Q: The target is a DUF2007 domain-containing protein from Flavobacterium.

Target sequence: MALVKVYSGSEIEVAPVKAVLEEAGINPVVKNNVQSATLAGFGSFGQAMELYVEGYEADKAKTLITNYIK

Starting nanobody: QVQLQESGGGLVQPGGSLRLSCAASGSDLFLHPLGWYRQAPGKQRELVAAITVFGRTDYADSVKGRFTISRDNAKNTVYLQMNSLKPEDTAVYYCTAQDIFTGPIYWGQGTQVTVSS

Predicted starting complex, target first:
Amino acid sequence: MALVKVYSGSEIEVAPVKAVLEEAGINPVVKNNVQSATLAGFGSFGQAMELYVEGYEADKAKTLITNYIK
Amino acid sequence: QVQLQESGGGLVQPGGSLRLSCAASGSDLFLHPLGWYRQAPGKQRELVAAITVFGRTDYADSVKGRFTISRDNAKNTVYLQMNSLKPEDTAVYYCTAQDIFTGPIYWGQGTQVTVSS
Repeated sequence: MALVKVYSGSEIEVAPVKAVLEEAGINPVVKNNVQSATLAGFGSFGQAMELYVEGYEADKAKTLITNYIK
Repeated sequence: QVQLQESGGGLVQPGGSLRLSCAASGSDLFLHPLGWYRQAPGKQRELVAAITVFGRTDYADSVKGRFTISRDNAKNTVYLQMNSLKPEDTAVYYCTAQDIFTGPIYWGQGTQVTVSS
């Protein structure tokens, strides 16, 4: 199905978020979007690393990420 | 639905300091990368400083070593400490927030900073 973005950050910051999803059985696709000029990715200050999941996994992924950041 | 309100701008002499504050309402900031942009008359808006949800900061080359961004999630506030101000720093400064799940970027109304003799 369609991939949905659930996180954006630097390469260093995206790694632990990816691990949280993988521990829950979600296997995100990692993309490097250098044209993204968003605060989430900091594209104008560095590389924008993005995590995408299948649409049916998006709500669970967002919940896991929210709980991890809290 | 995040509403942002800047304060702390004003007139200052070269070499002086100002601290900008930006209070948020409508949502908790802990899920938002935060930033400060500025726009001088006749120029494009530029990103000055940014802070991630994990606290990593980054700065435009023109302000590194002089400006410091910080966040206080308990007060739902982001700050920009501006030291060693130069006339070139004169601009309207806007605070911004974006949801990490690709939500829209929210902008404050702006606060004027003028660095002049």

A: Every structure and binding outcome here is predicted, and none is measured.

Q: Numbering each chain sequentially, binder D58 in CDR2 rests against target F45, which binder Y59 only grazes. Claim: the D58Y/Y59R mutant binds better than the start. Agree or disagree?

A: Disagree; it is predicted to bind worse, so the start stays. No reliable pose emerges, leaving the cause unclear.

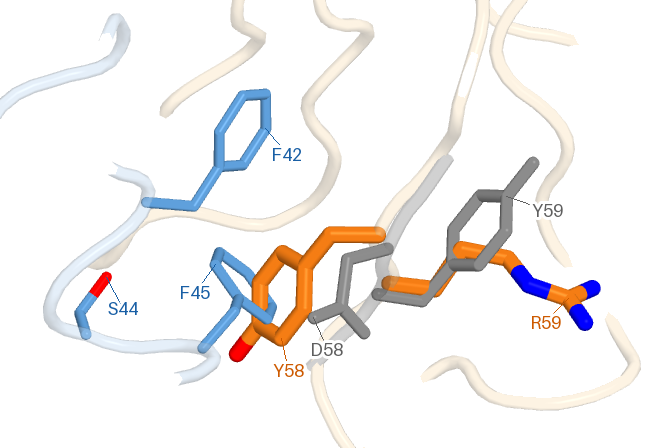
D58Y and Y59R are overlaid on the earlier pose, with old side chains gray, new ones orange and target F42, S44 and F45 blue. Only one of the repeated predictions is pictured each time, with dashes for its possible hydrogen bonds; the description keeps to bonds found in a majority of the models.

Q: Binder P33 in CDR1 has no consistent target contact. Tell me whether P33D affects binding.

A: It seems to: predicted binding improves, making this the best design so far. Binder D33 and framework L47 now meet target L39, binder T52 reaches target F45, and binder D58 hydrogen-bonds to the backbone of target S44. Replacing the rigid proline probably lets this target loop settle against the binder.

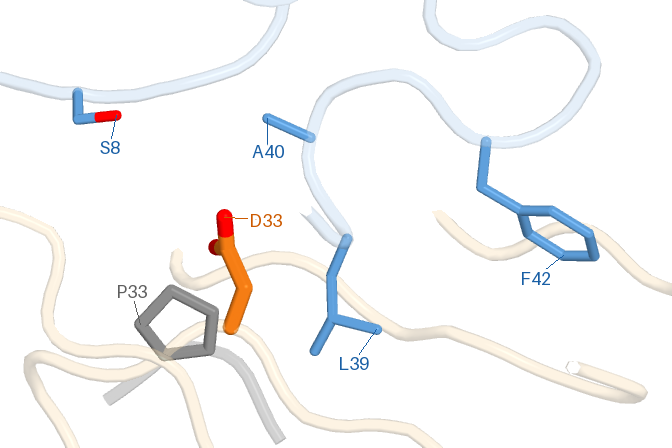
P33D is shown with target S8, L39, A40 and F42.

Q: Binder T57 in CDR2 brushes target F45, and binder I105 in CDR3 brushes target A37 and T38. What consequence does T57N/I105K have?

A: Modelled binding becomes weaker, and neither mutation is kept. Binder N57 has no steady contact, while K105, D33 and Y37 gather on target F42 in a shifted pose. Binder D33 and L47 both leave target L39, which may explain the decline.

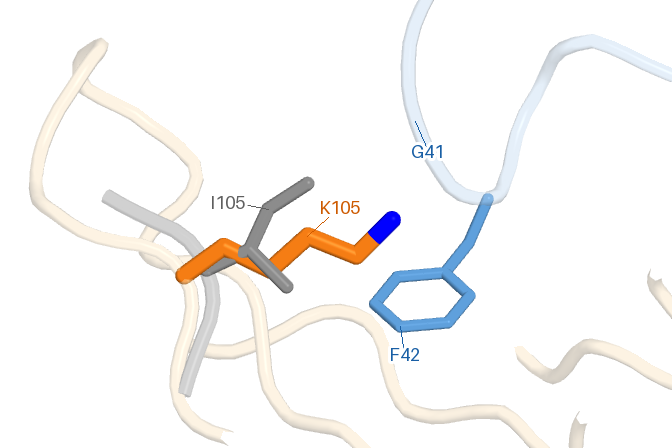
I105K is shown with target G41 and F42, the old binder overlaid on the new pose.

Q: Binder F30 in CDR1 covers target T66, I69 and K70, and binder A50 in CDR2 meets target F42 and F45. Binder I100 in CDR3 lies against target Y7 and shares a backbone hydrogen bond with target S8. Does F30A/A50Y/I100S weaken or strengthen binding?

A: It weakens predicted binding and is dropped. Binder Y50 and S100 keep their partners, the latter adding a bond to target S8, but binder A30 only skims target I69 and K70. The pose shifts and contacts with target L39 are lost. These losses apparently outweigh the gains, including a salt bridge from binder D28 to target K70.

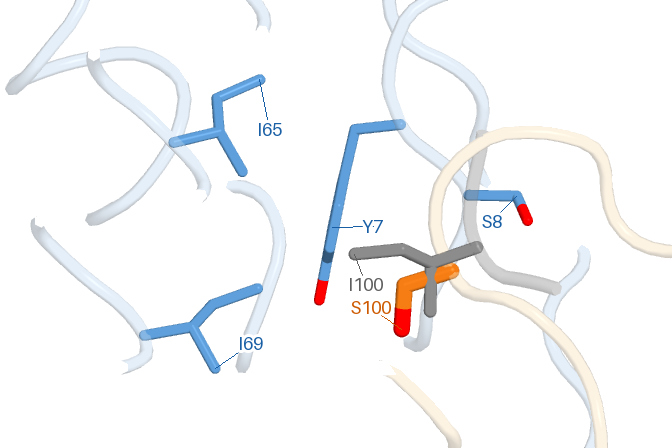
I100S is shown with target Y7, S8, I65 and I69.

Q: Binder I100 sits by target Y7 and S8, and binder F101 touches target V6, K62 and I65. Any binding penalty from I100V/F101L?

A: None; it's a predicted bonus, and both carry forward. Binder V100 preserves the packing and backbone bond, L101 touches only target I65, and binder L31 gains target I69. Smaller hydrophobic side chains may seat better against the target helix, though their separate effects are unknown.

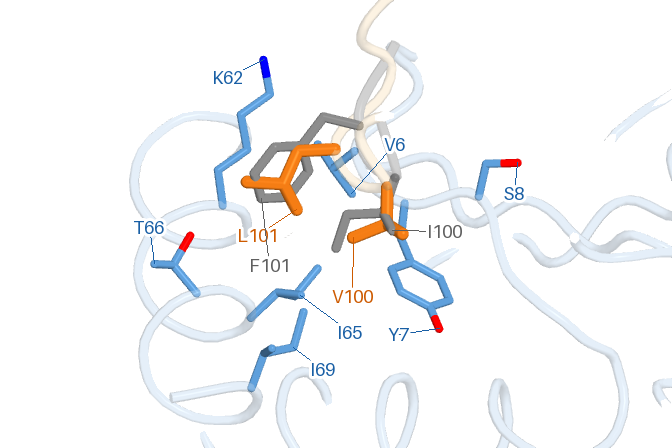
F101L and I100V are shown with target V6, Y7, S8, K62, I65, T66 and I69.

Q: In CDR2, binder T52 hydrogen-bonds to target E13 and touches target F45, while binder F54 nestles among target E13, V17, Y68 and I69. Determine whether binding rises after T52H/F54R.

A: No, it is predicted to fall, so both are dropped. Binder H52 touches target E13 without the hydrogen bond. Binder R54 bonds to the backbone of target Y68 but leaves target V17, and binder D58 loses its bonds to target S44. A charged side chain plausibly suits the largely hydrophobic patch less well than phenylalanine.

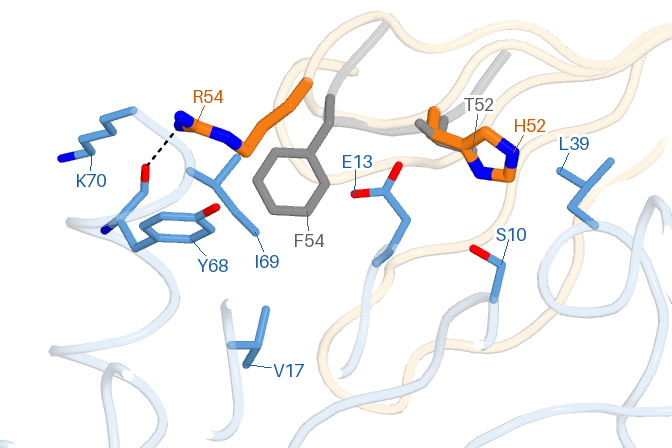
F54R and T52H are shown with target residues including E13, V17, Y68 and I69.

Q: Binder G35 in CDR1 grazes target L39, binder L101 rests on target I65, and binder I105 grazes target A37. Claim: G35D/L101M/I105L beats the best design so far. Agree or disagree?

A: Disagree; it is expected to bind worse and is set aside. Binder D35 has no steady contact, M101 reaches target V6, K62 and I65, and binder L105 meets target F42. As in the mutant containing I105K, the pose moves and contacts with target L39 disappear, a likely cost.

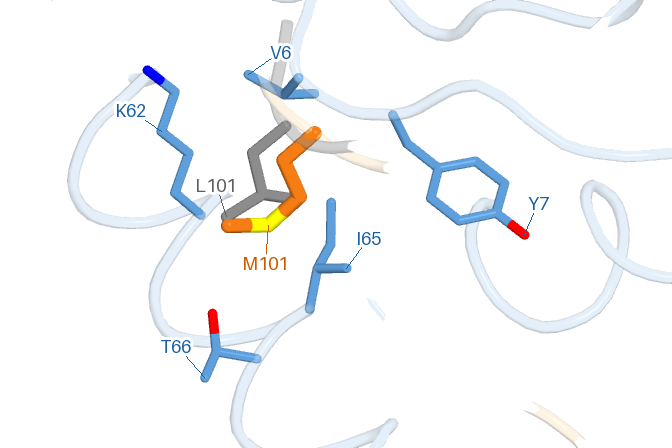
L101M is shown with target V6, Y7, K62, I65 and T66.

Q: In CDR3, binder Q98 leans on target T38, while binder P104 has no steady contact. Tell me whether Q98E/P104E affects binding.

A: It seems to: computed binding improves, and both are kept. Binder E98 retains target T38 and adds target L39, packing against it and hydrogen-bonding to its backbone. That extra hold on the loop may be the reason, although binder E104, without a steady contact, could help indirectly.

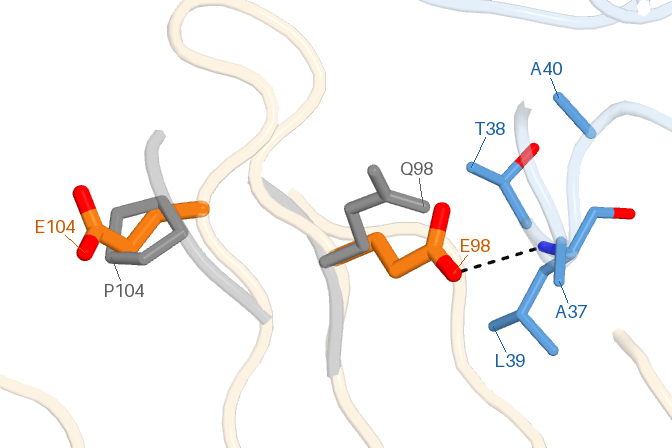
Q98E and P104E are shown with target A37, T38, L39 and A40.

Q: Binder L29 in CDR1 has no lasting contact, and binder T102 in CDR3 just reaches target K5. What consequence does L29I/T102D have?

A: Essentially none; predicted binding is about the same, and the best design so far stands. The contacts are unchanged too. Despite its opposite charge, binder D102 still only grazes target K5.

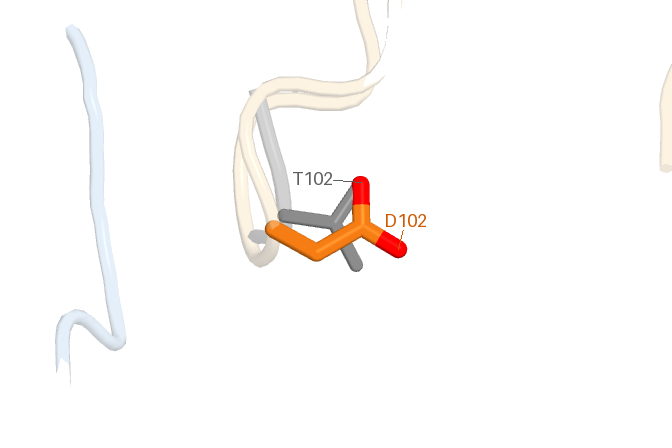
T102D is shown with no target residue near enough to draw.

Q: Neither binder H32 in CDR1 nor D99 in CDR3 consistently touches the target. Does H32Y/D99F weaken or strengthen binding?

A: It strengthens predicted binding, and both carry forward. Neither new ring makes a steady target contact, so the contacts don't explain the gain.

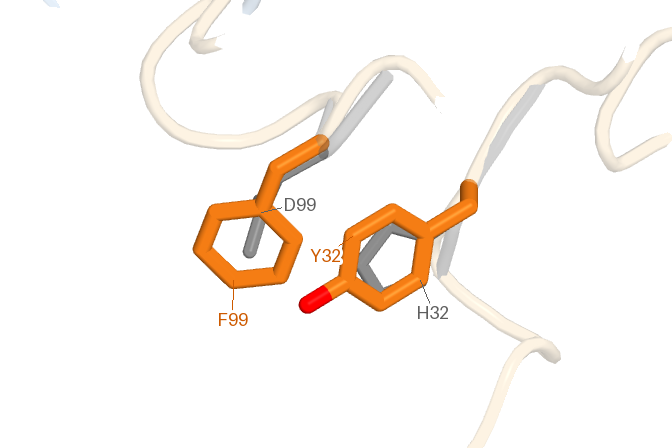
H32Y and D99F are shown with no target residue near enough to draw.

Q: Binder R56 in CDR2 touches target I12 and forms a salt bridge with target E13. Binder D58 lies against target F42 and F45 and hydrogen-bonds to target S44. Any binding penalty from R56Y/D58Y?

A: Yes, a predicted penalty, so neither stays. Binder Y56 meets target I12, E13 and F45, and binder Y58 meets target F42, G43 and F45. The salt bridge and hydrogen bonds are gone, and aromatic packing apparently cannot replace them.

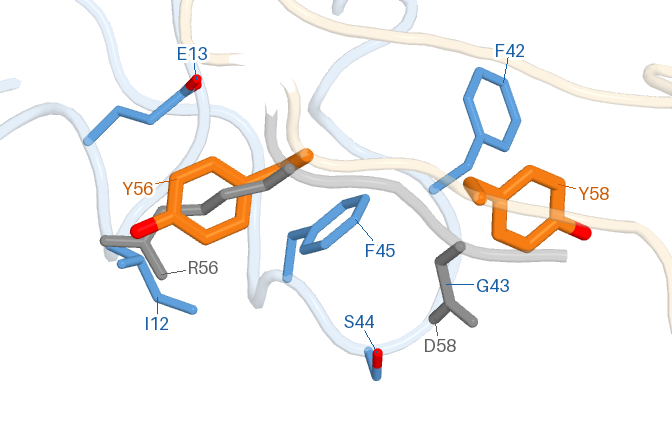
D58Y and R56Y are shown with target I12, E13, F42, G43, S44 and F45.

Q: Binder G35 skims target L39, and binder G103 in CDR3 skims target S8. Determine whether binding rises after G35P/G103N.

A: No, modelled binding falls sharply, and both glycines stay. Binder N103 hydrogen-bonds to target K5 and S8, but binder P35 has no steady contact. Binder L47 loses target L39, and binder R56 loses target I12. Either site may need glycine's small size or backbone freedom.

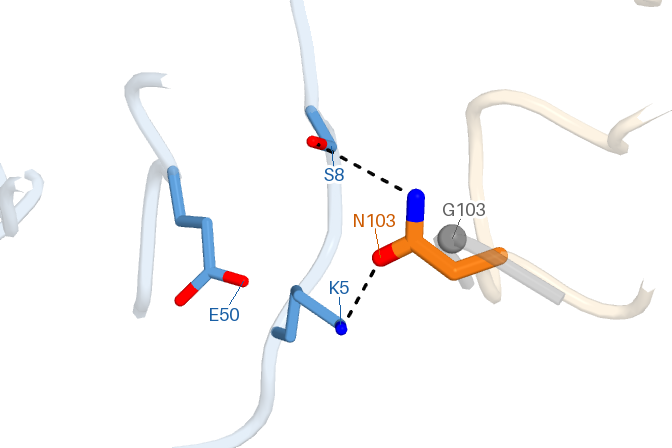
G103N is shown with target K5, S8 and E50.

Q: Binder L31 touches target T66 and I69, binder V53 also meets target I69, and binder R56 engages target I12 and E13. Claim: L31I/V53G/R56Y beats the best design so far. Agree or disagree?

A: Disagree; predicted binding is worse, and the mutant is discarded. Binder I31 keeps its partners, but G53 hardly reaches target I69, and binder Y56 gains target F45 while losing the salt bridge. Lost hydrophobic cover, lost charge pairing or both could be responsible.

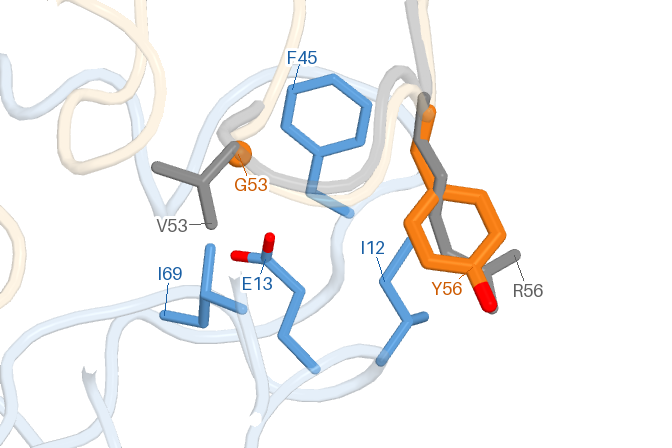
R56Y and V53G are shown with target I12, E13, F45 and I69.

Q: Binder A50 sits against target F42 and F45, and binder I105 brushes target A37. Tell me whether A50W/I105M affects binding.

A: It seems to: computed binding weakens, so neither is kept. Binder W50 adds target Q47 and binder M105 meets target F42, but the pose shifts and binder D33 and L47 leave target L39. Either mutation might displace the loop, since earlier mutants involving each position show the same loss.

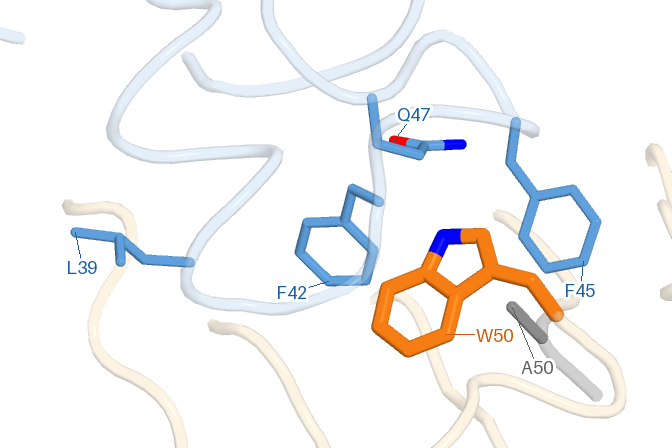
A50W is shown with target L39, F42, F45 and Q47.

Q: Binder D58 bonds to target S44 beside F42 and F45, and binder L101 rests on target K62 and I65. What consequence does D58N/L101D have?

A: Predicted binding becomes far weaker, and both are dropped. Without a reliable pose, the reason is tentative: binder N58 may disturb the hydrogen bonds, while D101 would put a charge against hydrophobic target I65.

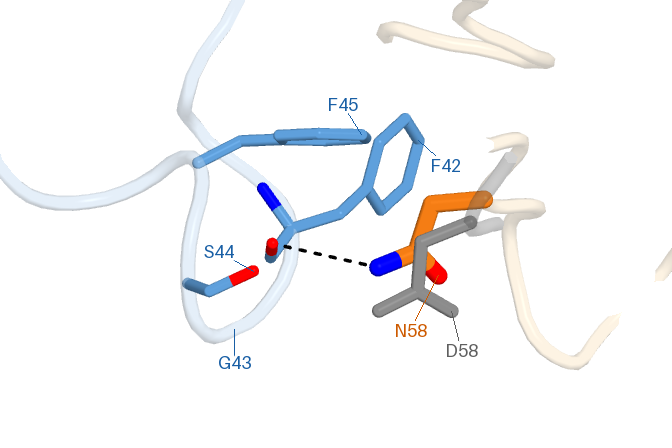
D58N is shown with target F42, G43, S44 and F45.

Q: Binder D33 touches target L39 but lies near the like charge of target E13, while binder D58 holds target F42, S44 and F45. Does D33P/D58T weaken or strengthen binding?

A: It greatly weakens predicted binding and is rejected. In a shifted pose, binder P33 has no steady contact and T58 retains only target F45. This probably undoes the hold on the loop that came with P33D.

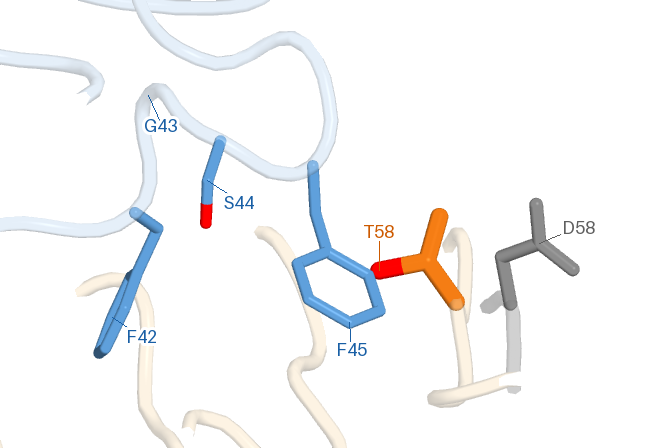
D58T is shown with target F42, G43, S44 and F45.

Q: Binder D28 in CDR1 has no steady contact, D33 sits by target L39 and E13, and the backbone of binder T102 now bonds to target K5. Any binding penalty from D28E/D33H/T102D?

A: None; it's a predicted bonus, and all three are kept. Binder H33 retains target L39, adds target G9 and hydrogen-bonds to the backbone of target S8, with the repulsion from target E13 removed. Binder E28 and D102 show no change in contacts, so D33H is the likeliest contributor, though it isn't tested alone.

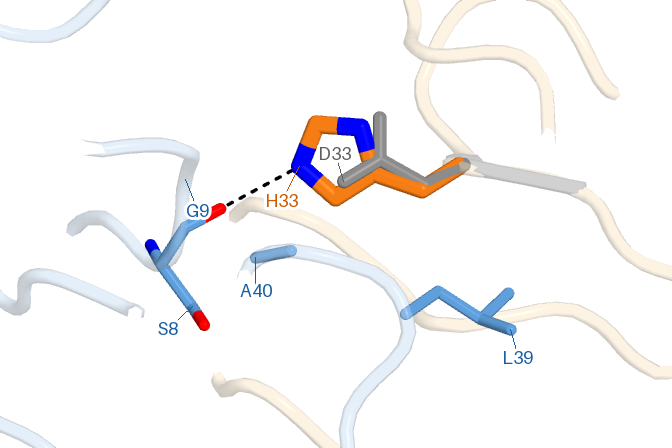
D33H is shown with target S8, G9, L39 and A40.

Q: Binder F30 covers target T66, I69 and K70, and binder H33 engages target S8, G9 and L39. Determine whether binding rises after F30Q/H33R.

A: No, it falls in the prediction, and neither is kept. Binder R33 adds a bond to target S8 and trades target G9 for A40, while binder E98 loses its bond to target S8. Binder Q30 keeps only target K70. As in the mutant containing F30A, reduced packing on the helix may be costly.

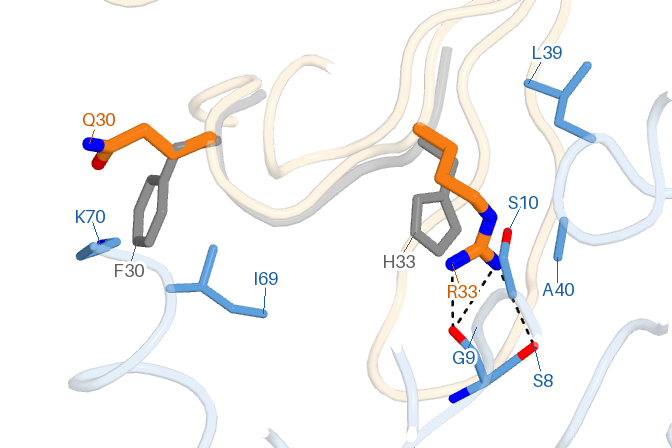
H33R and F30Q are shown with target residues including S8, G9, L39, A40, I69 and K70.

Q: Which design is best overall?

A: The one carrying D28E, H32Y, P33H, Q98E, D99F, I100V, F101L, T102D and P104E relative to the start. It is predicted to bind far better, with a confidently modelled interface.

Final sequence: QVQLQESGGGLVQPGGSLRLSCAASGSELFLYHLGWYRQAPGKQRELVAAITVFGRTDYADSVKGRFTISRDNAKNTVYLQMNSLKPEDTAVYYCTAEFVLDGEIYWGQGTQVTVSS

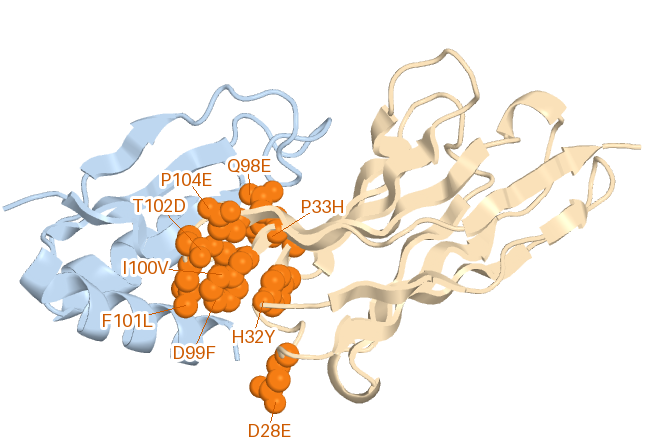
The final complex has the target pale blue, the binder pale orange and side chains that differ from the start as orange spheres.

Q: What does this target want from a binder?

A: The predictions favor hydrophobic cover for the target helix around I65 and I69, supplied by binder F30, L31, V53, F54 and L101. Along the target strand, they favor binder V100 against target Y7, with both binder V100 and H33 bonding to the backbone of target S8. Small, polar binder T52 supplies a hydrogen bond to target E13, and binder R56 lies against target I12.

On the target loop from L39 to F45, they favor packing from binder H33, L47 and a small A50, plus hydrogen bonds from acidic binder E98 and D58 to target L39 and S44 respectively.

They disfavor replacing binder D58 or the glycines at 35 and 103, adding bulk at 50, placing tyrosine at 56, and putting tiny or polar residues against the helix. They also disfavor side chains at binder 105 that reach target F42 as contacts with target L39 are lost. These warnings come from combined mutations, so each position's share remains uncertain.